# Nanobody edits against a Bacillales phage tail protein

Target, a phage tail protein from Bacillales: MKETFLVKHAVGGRAFIDTGKHPVPYTWEQQGEQWLFSVQMDQPEQIAELLKWKDELNVFVFQEFENEPTRKLWFYVSGDGVQFTEDKGELTIVATSNITYIPDQFSAQ

Starting nanobody, numbered sequentially along the chain: QVQLVESGGGLVQPGGRLRLSCAASGFIDGIKMMQWYRQSPGTERELVAAIASNGKMKDYGDSVKGRFTISRDNAKTTVYLEMNSLKPEDTATYYCSALVGLRNYWGRGTQVTVSS

Predicted starting complex, target first:
């Protein structure tokens, strides 16, 4: 499985994080009814721009499989769930729900 | 189980605007999100916009950034695409889709032509 993590501005705008183009260390896990993301970031301008728009983020995970369709996860994130810890260089994101789907399967019609 | 009917397409000049509608009927309680896709002859179908059933989560394709707005009515049965600052490159058949489970249902499409 290959995974891509994407954080972008919701109005079809810029990608603040796109591990398919510019890898950064990240992890995510489900904890109870929430999903917790941790991202290592060290570019001050990029961090500041993401935080400026933290109420308008789309967070995606794409999971590519050899013998199955790509799975897309679209996470709901509010600005309250987005924090940057400067001394750790760590962006944390808390999502409270997601929509999981298989975009490639819609082509059957 | 879900039927989708698009309307509002037509011929418009560059810089113009149009509003597309997609009416959903049938088993609408199971819809998780609705999307607009478009396809021009000789190209792959591309995502234009998506709106989740919670009405809060919206996403747009890069090519329509800042020009198009997706919305839905309070009854959650009709989804709209407001298209502003239209360009000849926006000429395509526009399709509505609805996600139920992992499966998308599709409308027949509506034609948008941007030409002088």
């Amino acid at each position: 499985m290959k995974e891509t993590f994407l954080v972008k501005h919701a109005v079809g705008g810029r990608a603040f994080i796109d591990t398919g183009k510019h890898p950064v260390p990240y992890t995510w896990e489900q904890q109870g009814e929430q999903w917790l993301f941790s991202v290592q970031m060290d570019q001050p301008e990029q961090i500041a721009e993401l935080l400026k728009w933290k109420d308008e983020l789309n967070v995606f995970v794409f999971q590519e499989f050899e013998n199955e369709p790509t799975r897309k996860l679209w996470f709901y994130v509010s600005g309250d769930g987005v924090q940057f810890t400067e001394d750790k260089g760590e962006l944390t994101i808390v999502a409270t729900s997601n929509i999981t789907y298989i975009p490639d399967q819609f082509s059957a019609q | 189980q879900v039927q989708l009917v698009e309307s509002g397409g037509g011929l418009v000049q560059p810089g113009g605007r149009l509003r597309l509608s997609c009416a959903a009927s049938g088993f609408i309680d199971g819809i998780k999100m609705m999307q607009w896709y478009r396809q021009s002859p000789g190209t792959e179908r591309e995502l234009v916009a998506a709106i989740a059933s919670n009405g809060k989560m919206k996403d747009y394709g890069d090519s329509v950034k800042g020009r198009f707005t997706i919305s839905r009515d309070n009854a959650k049965t009709t989804v709209y695409l407001e298209m502003n600052s239209l360009k000849p490159e926006d000429t395509a058949t526009y399709y509505c889709s609805a996600l139920v489970g992992l499966r998308n249902y599709w409308g027949r499409g509506t034609q948008v032509t941007v030409s002088s």

All structures and binding effects here were predicted rather than measured, and could be mistaken.

## 1. D59P+L99I

The binder's D59, in CDR2, formed a salt bridge with target K8, hydrogen-bonded to N58 and lay against F60 and W74. Its CDR3 residue L99 touched target Y101. According to the structural model, D59P+L99I greatly decreased binding. No reliable pose emerged. Proline cannot supply aspartate's polar contacts, although either edit could have been responsible.

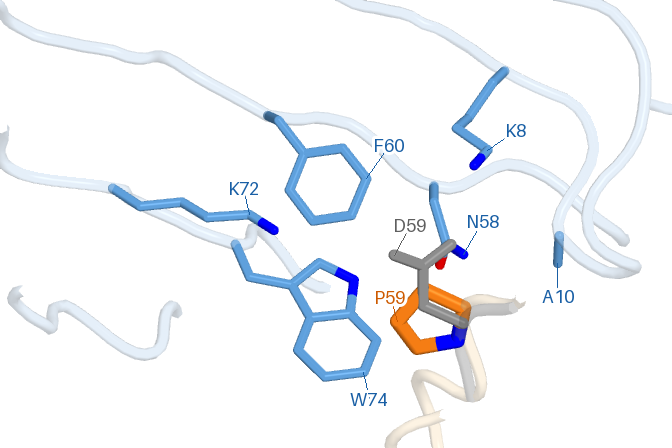
D59P overlaid on the earlier pose near target K8, N58, F60 and W74, with the old side chain gray, the new one orange and target residues blue. Throughout, dashed lines are the polar contacts of just the one model drawn; the discussion ignores those that don't recur across predictions.

## 2. M57W+L102W

Binder M57 (CDR2) rested on target W74 and Y76, and binder L102 (CDR3) on target Y101 and I102. This mutant's predicted binding was far weaker than that of the starting design. Its placement was uncertain; one or both tryptophans may have been too bulky.

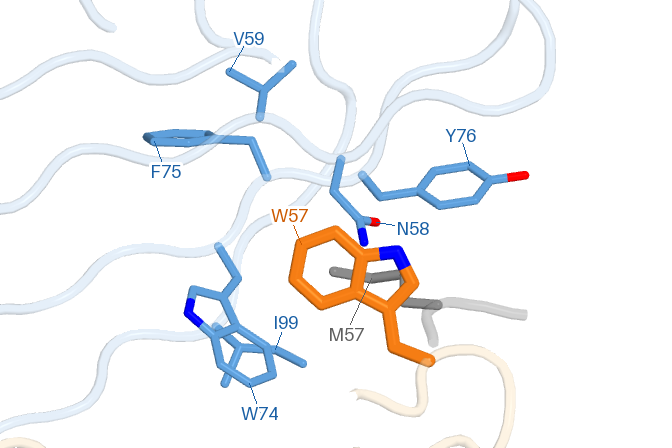
M57W with target W74, F75 and Y76.

## 3. K32Q+N104S

Binder K32 (CDR1) lay against target I99, while binder N104 (CDR3) grazed target I102 and F106. The mutant was predicted to match the starting design, which was kept. Glutamine only brushed I99, serine brushed target Q105 and F106, and binder L102 left target I102. Neither original side chain seemed essential.

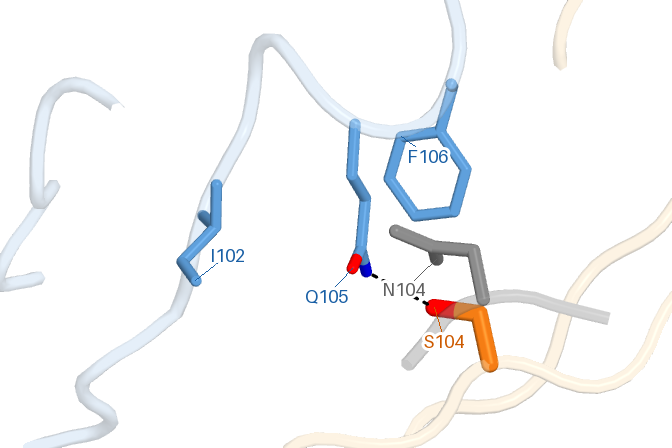
N104S with target I102, Q105 and F106.

## 4. K32F+M57L

These edits replaced the lysine beside target I99 and the methionine on target W74 and Y76. I judged the pair a heavy loser for predicted binding. The model found no convincing pose. A rigid ring or branched leucine might have fitted worse than the flexible originals.

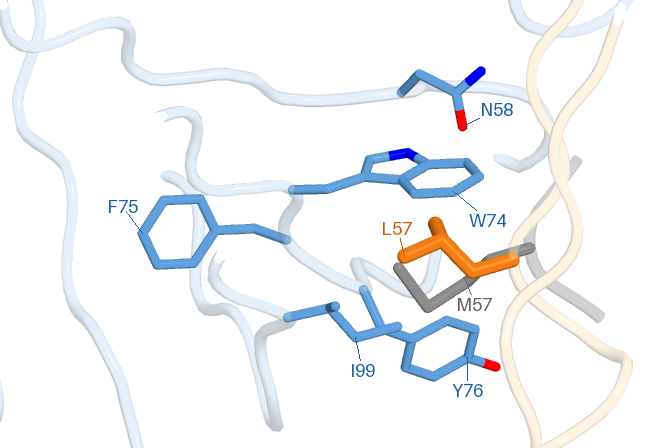
M57L with target W74, Y76 and I99.

## 5. K32L+N104S

Leucine replaced the lysine at target I99, and serine the asparagine near target I102 and F106. In the model, this left binding essentially unaffected, and neither edit was kept. Leucine maintained the I99 contact, suggesting that it needed no charge. Serine made no lasting contact, and binder L102 again left target I102.

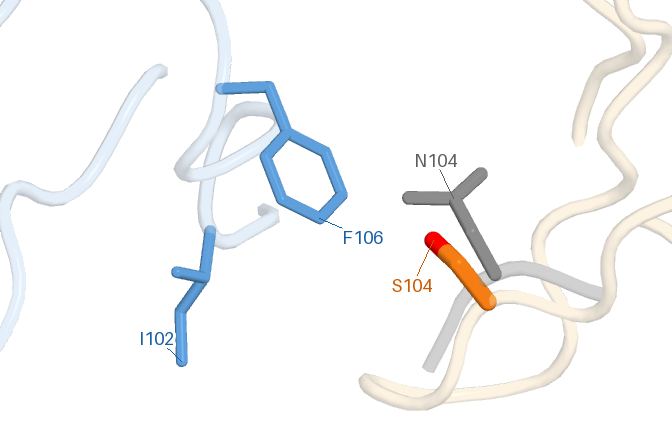
N104S with target I102 and F106.

## 6. K32Y+G101S

Binder K32 touched target I99, and G101 in CDR3 grazed target T100. Computed binding for this mutant was weaker than that of the starting design. Tyrosine scarcely reached I99, and serine had no stable partner. Poorer packing or lost glycine flexibility could have explained the drop.

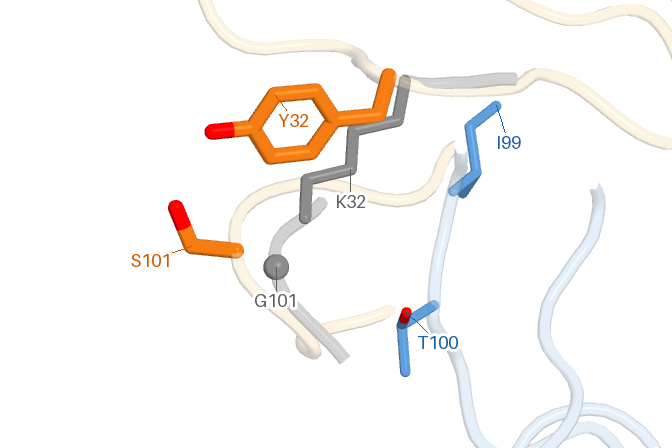
K32Y+G101S with target I99 and T100.

## 7. M57R

This edit changed only the methionine lying on target W74 and Y76. The mutant was predicted to underperform the starting design badly. No dependable pose was found, plausibly because this aromatic patch suited an uncharged side chain better.

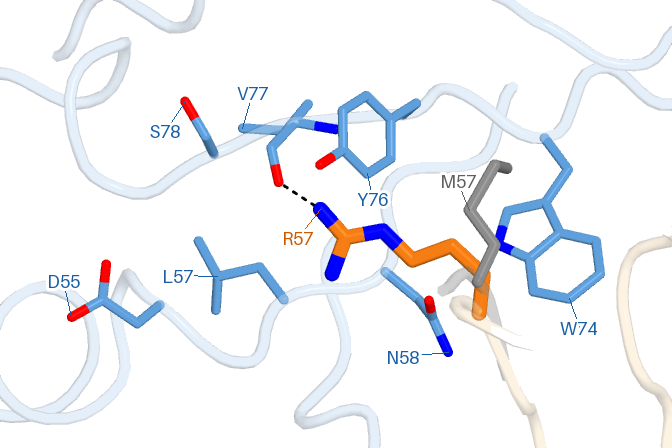
M57R with target N58, W74 and Y76.

## 8. L99D

Binder L99 sat against the ring of target Y101. I rated L99D a major loser for predicted binding. The mutant could not be placed reliably. Aspartate probably removed hydrophobic packing and put a charge where it was costly to bury.

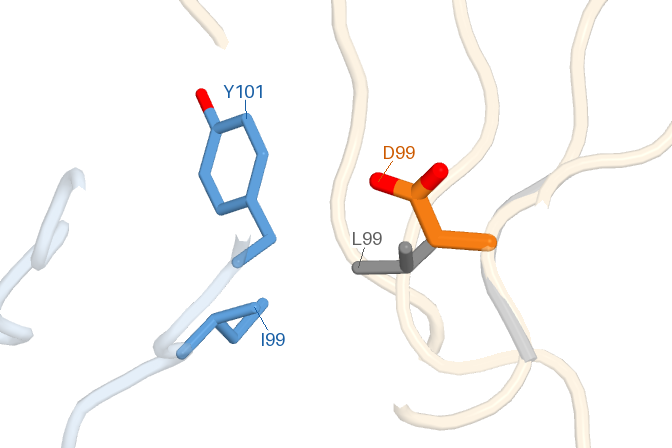
L99D overlaid on the earlier pose, with target I99 and Y101.

## 9. N104D

Binder N104 had only glancing contact with target I102 and F106. According to the model, N104D left binding about the same, and it was set aside. Aspartate just skimmed I102, which binder L102 no longer touched. Like serine, it seemed too short to contribute much.

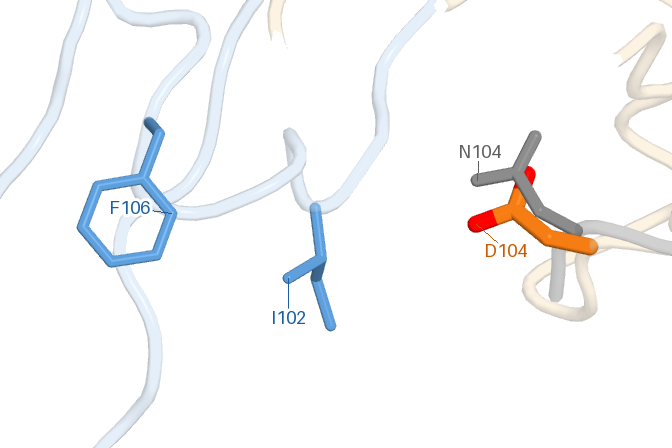
N104D with target I102 and F106.

## 10. M33N+A52W

Binder M33 (CDR1) contacted target W74 and Y101, and A52 (CDR2) brushed target W74 and I99. Predicted binding was much weaker than that of the starting design. The pose was unresolved. Polar asparagine may have suited the rings poorly, or tryptophan may have crowded them.

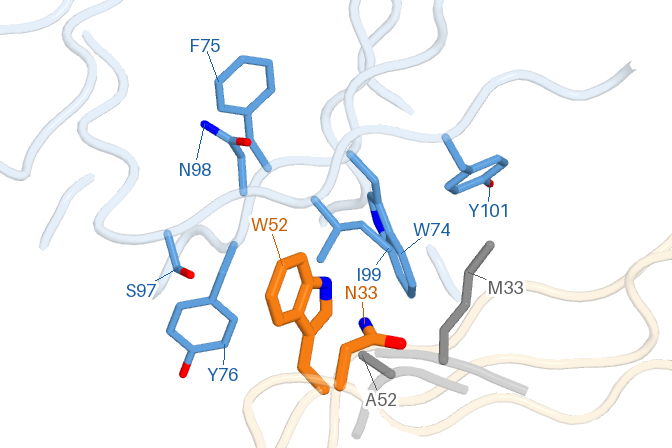
M33N+A52W with target W74, I99 and Y101.

## 11. N104R

Arginine replaced the asparagine that skimmed target I102 and F106. The mutant was predicted to outbind the start and became the best design so far. Arginine hydrogen-bonded to the I102 backbone, and the pose shifted, giving framework R45 a salt bridge with target D104. Binder K65 lost target G13, and binder W106 lost target F106. The new polar contacts, probably enabled by arginine's reach, appeared to outweigh those losses.

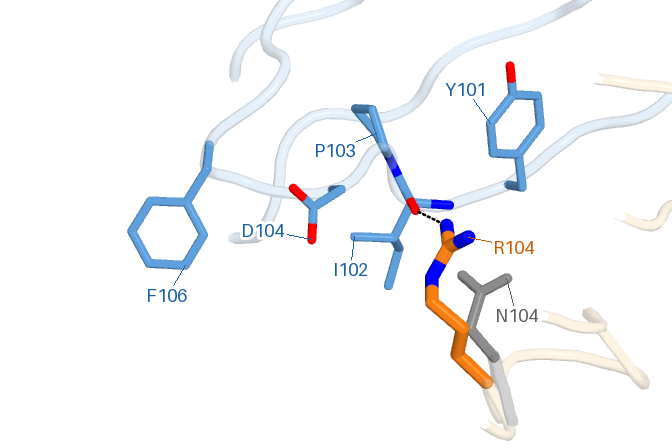
N104R with target I102, P103, D104 and F106.

## 12. K32M

In the N104R design, binder K32 touched target I99 and hydrogen-bonded to the T100 backbone. I called K32M a winner for predicted binding, and it was carried forward. Methionine gave up the hydrogen bond but stayed on I99, which binder M57 now reached too. A flexible, uncharged chain seemed to suit this hydrophobic spot.

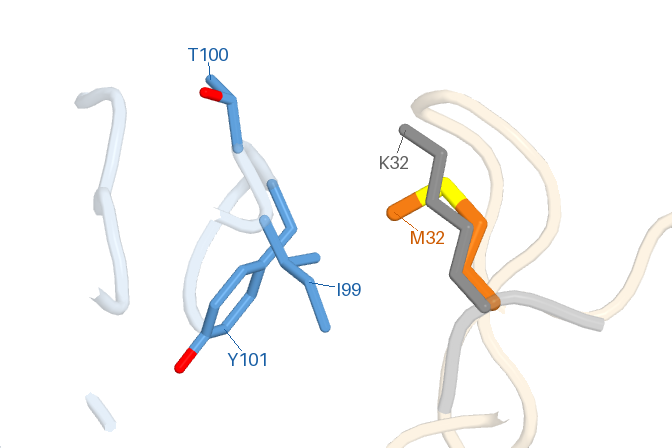
K32M with target I99, T100 and Y101.

## 13. D59I+R104Y

Binder D59 engaged target K8, N58, F60 and W74, while binder R104 bonded to the target's I102 backbone and touched its D104. In the model, these edits sharply decreased binding. The nanobody adopted a different pose, with isoleucine on target F60, W74 and Y101, and tyrosine on I99, bonded to the T100 backbone. Losing the K8 and N58 bonds may have unseated it, though neither edit was isolated.

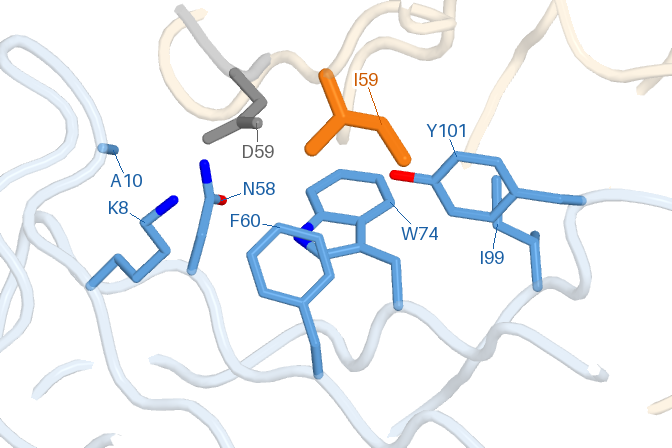
D59I with target K8, N58, F60, W74 and Y101.

## 14. K56M+D59E

Binder K56 (CDR2) leaned on target Y76, and D59 bonded to target K8 and N58. Computed binding was far weaker than that of the best design so far. Methionine kept Y76, but glutamate paired with target K72 instead of K8. Binder Y60 lost its backbone bonds to target K8 and A10, and M57 left target I99. Glutamate's extra length probably disrupted the network, although K56M may have contributed.

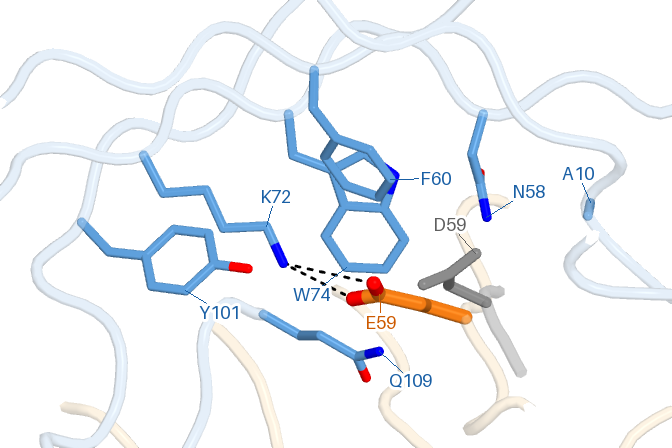
D59E with target N58, F60, K72 and W74.

## 15. M33L+G55P

Binder M33 lay on target W74 and Y101, while G55 (CDR2) had no persistent contact. The mutant was predicted to outbind the best design so far and replaced it. Leucine held both rings and added target I99, though binder M57 lost target F75 and I99. Proline stayed clear of the target. Better packing or a stiffer CDR2 could have produced the gain.

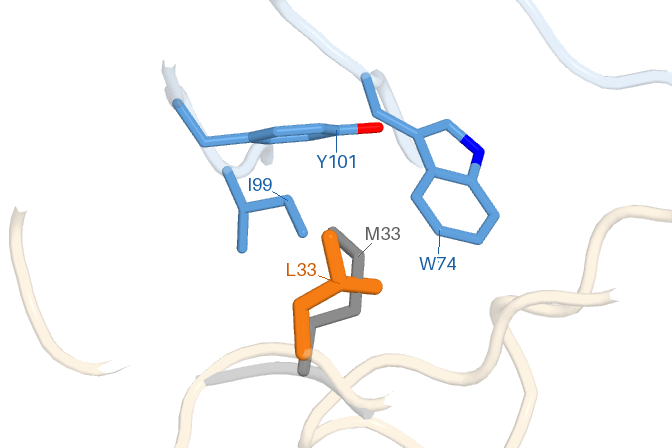
M33L with target W74, I99 and Y101.

## 16. R104N

This reversion removed the arginine that bonded to the target's I102 backbone and touched its D104. I judged it a severe loser for predicted binding. Asparagine hardly touched I102, the salt bridge from binder R45 to target D104 vanished, and framework L47 left target Q109. Arginine apparently supported contacts beyond its own.

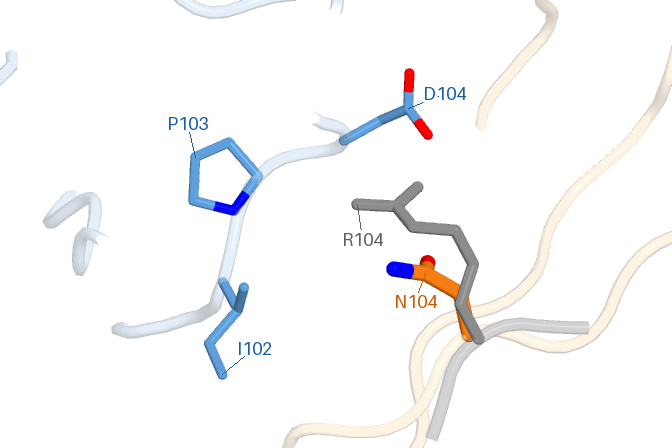
R104N with target I102, P103 and D104.

## 17. R104Y

Tyrosine alone now replaced the arginine at target I102 and D104. According to the model, binding was roughly unchanged, so arginine stayed. Tyrosine bonded to the backbone of both residues and lay against P103 and D104. Binder Q35 and Y37 gained hydrogen bonds to target D104, and Y37 reached F106. This seemed to offset losing the R45 salt bridge and the binder's L33 and L47 contacts with target I99 and Q109. Positive charge thus looked dispensable here, making D59I the likelier cause of the drop in mutant 13.

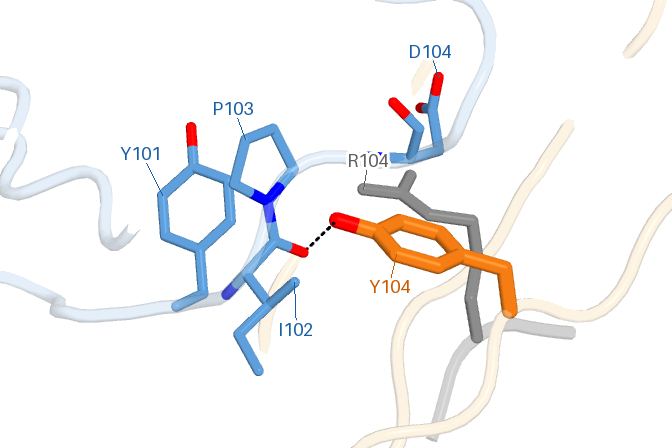
R104Y with target I102, P103 and D104.

## 18. D59W

Binder D59 bonded to target K8 and N58 beside F60 and W74. This mutant's predicted binding was far weaker than that of the best design so far. No trustworthy pose emerged. As with the other replacements here, the likely problem was losing a short acid that fitted both polar partners.

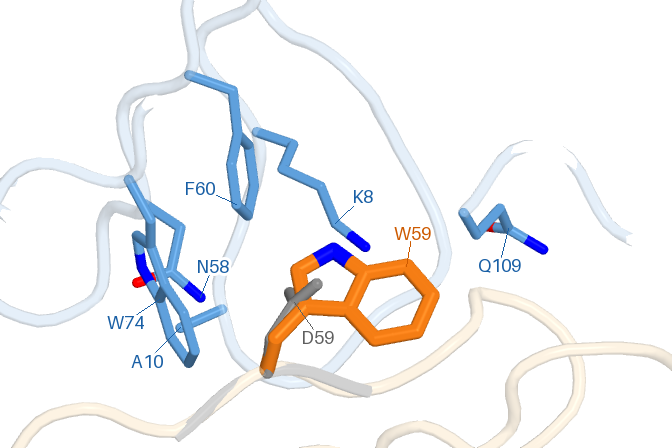
D59W overlaid on the earlier pose, with target K8, N58, F60 and W74.

## 19. A50W

Binder A50 (CDR2) sat against target W74. The mutant was predicted to fall far short of the best design so far. It had no well-defined pose, probably because tryptophan could not fit in alanine's space.

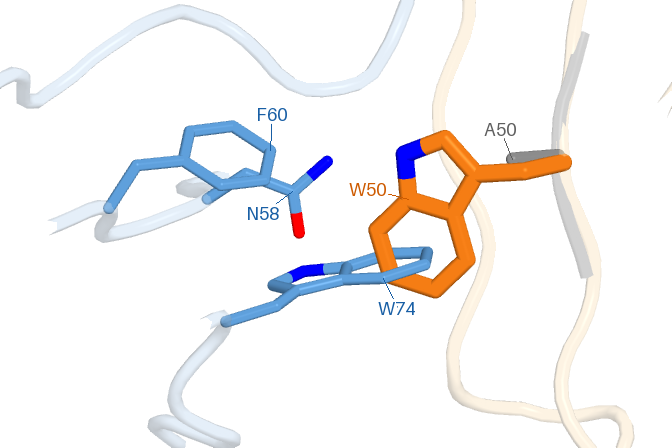
A50W overlaid on the earlier pose, with target N58, F60 and W74.

## The final design and what the predictions favored

The best overall was mutant 15, carrying K32M+M33L+G55P+N104R. Its interface was modelled confidently, and its predicted binding was far stronger than the start's.

Final nanobody: QVQLVESGGGLVQPGGRLRLSCAASGFIDGIMLMQWYRQSPGTERELVAAIASNPKMKDYGDSVKGRFTISRDNAKTTVYLEMNSLKPEDTATYYCSALVGLRRYWGRGTQVTVSS

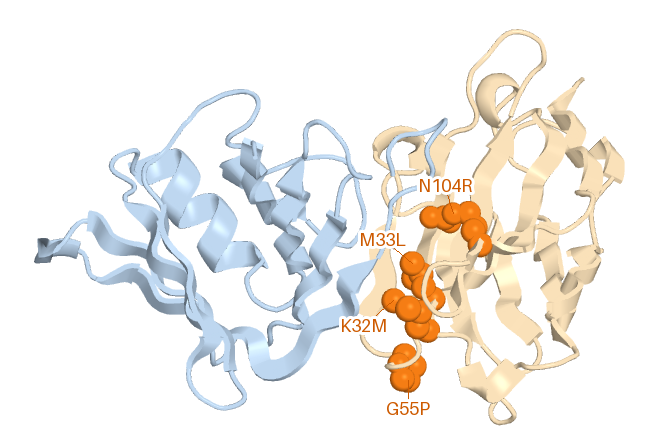
The final complex, with the target pale blue, the binder pale orange and side chains differing from the start as orange spheres.

The predictions favored aspartate at binder position 59, bonding to target K8 and N58 alongside backbone bonds from binder K58 and Y60. Every mutant replacing it fared much worse, even with glutamate.

The target's hydrophobic patch of W74, Y76, I99 and Y101 favored nonaromatic, hydrophobic binder side chains: methionine at 32 and 57, leucine at 99 and alanine at 50. Leucine at 33 helped or was tolerated, having been tested only with G55P. Binder position 104 favored arginine or tyrosine, both long enough to bond to the target's I102 backbone while framework residues engaged its D104.

The predictions argued against charge at binder positions 57 and 99, bulk at 50 and short side chains at 104. Aromatics at 32, 52, 57 and 102 also looked unfavorable, though each was tried only alongside another edit.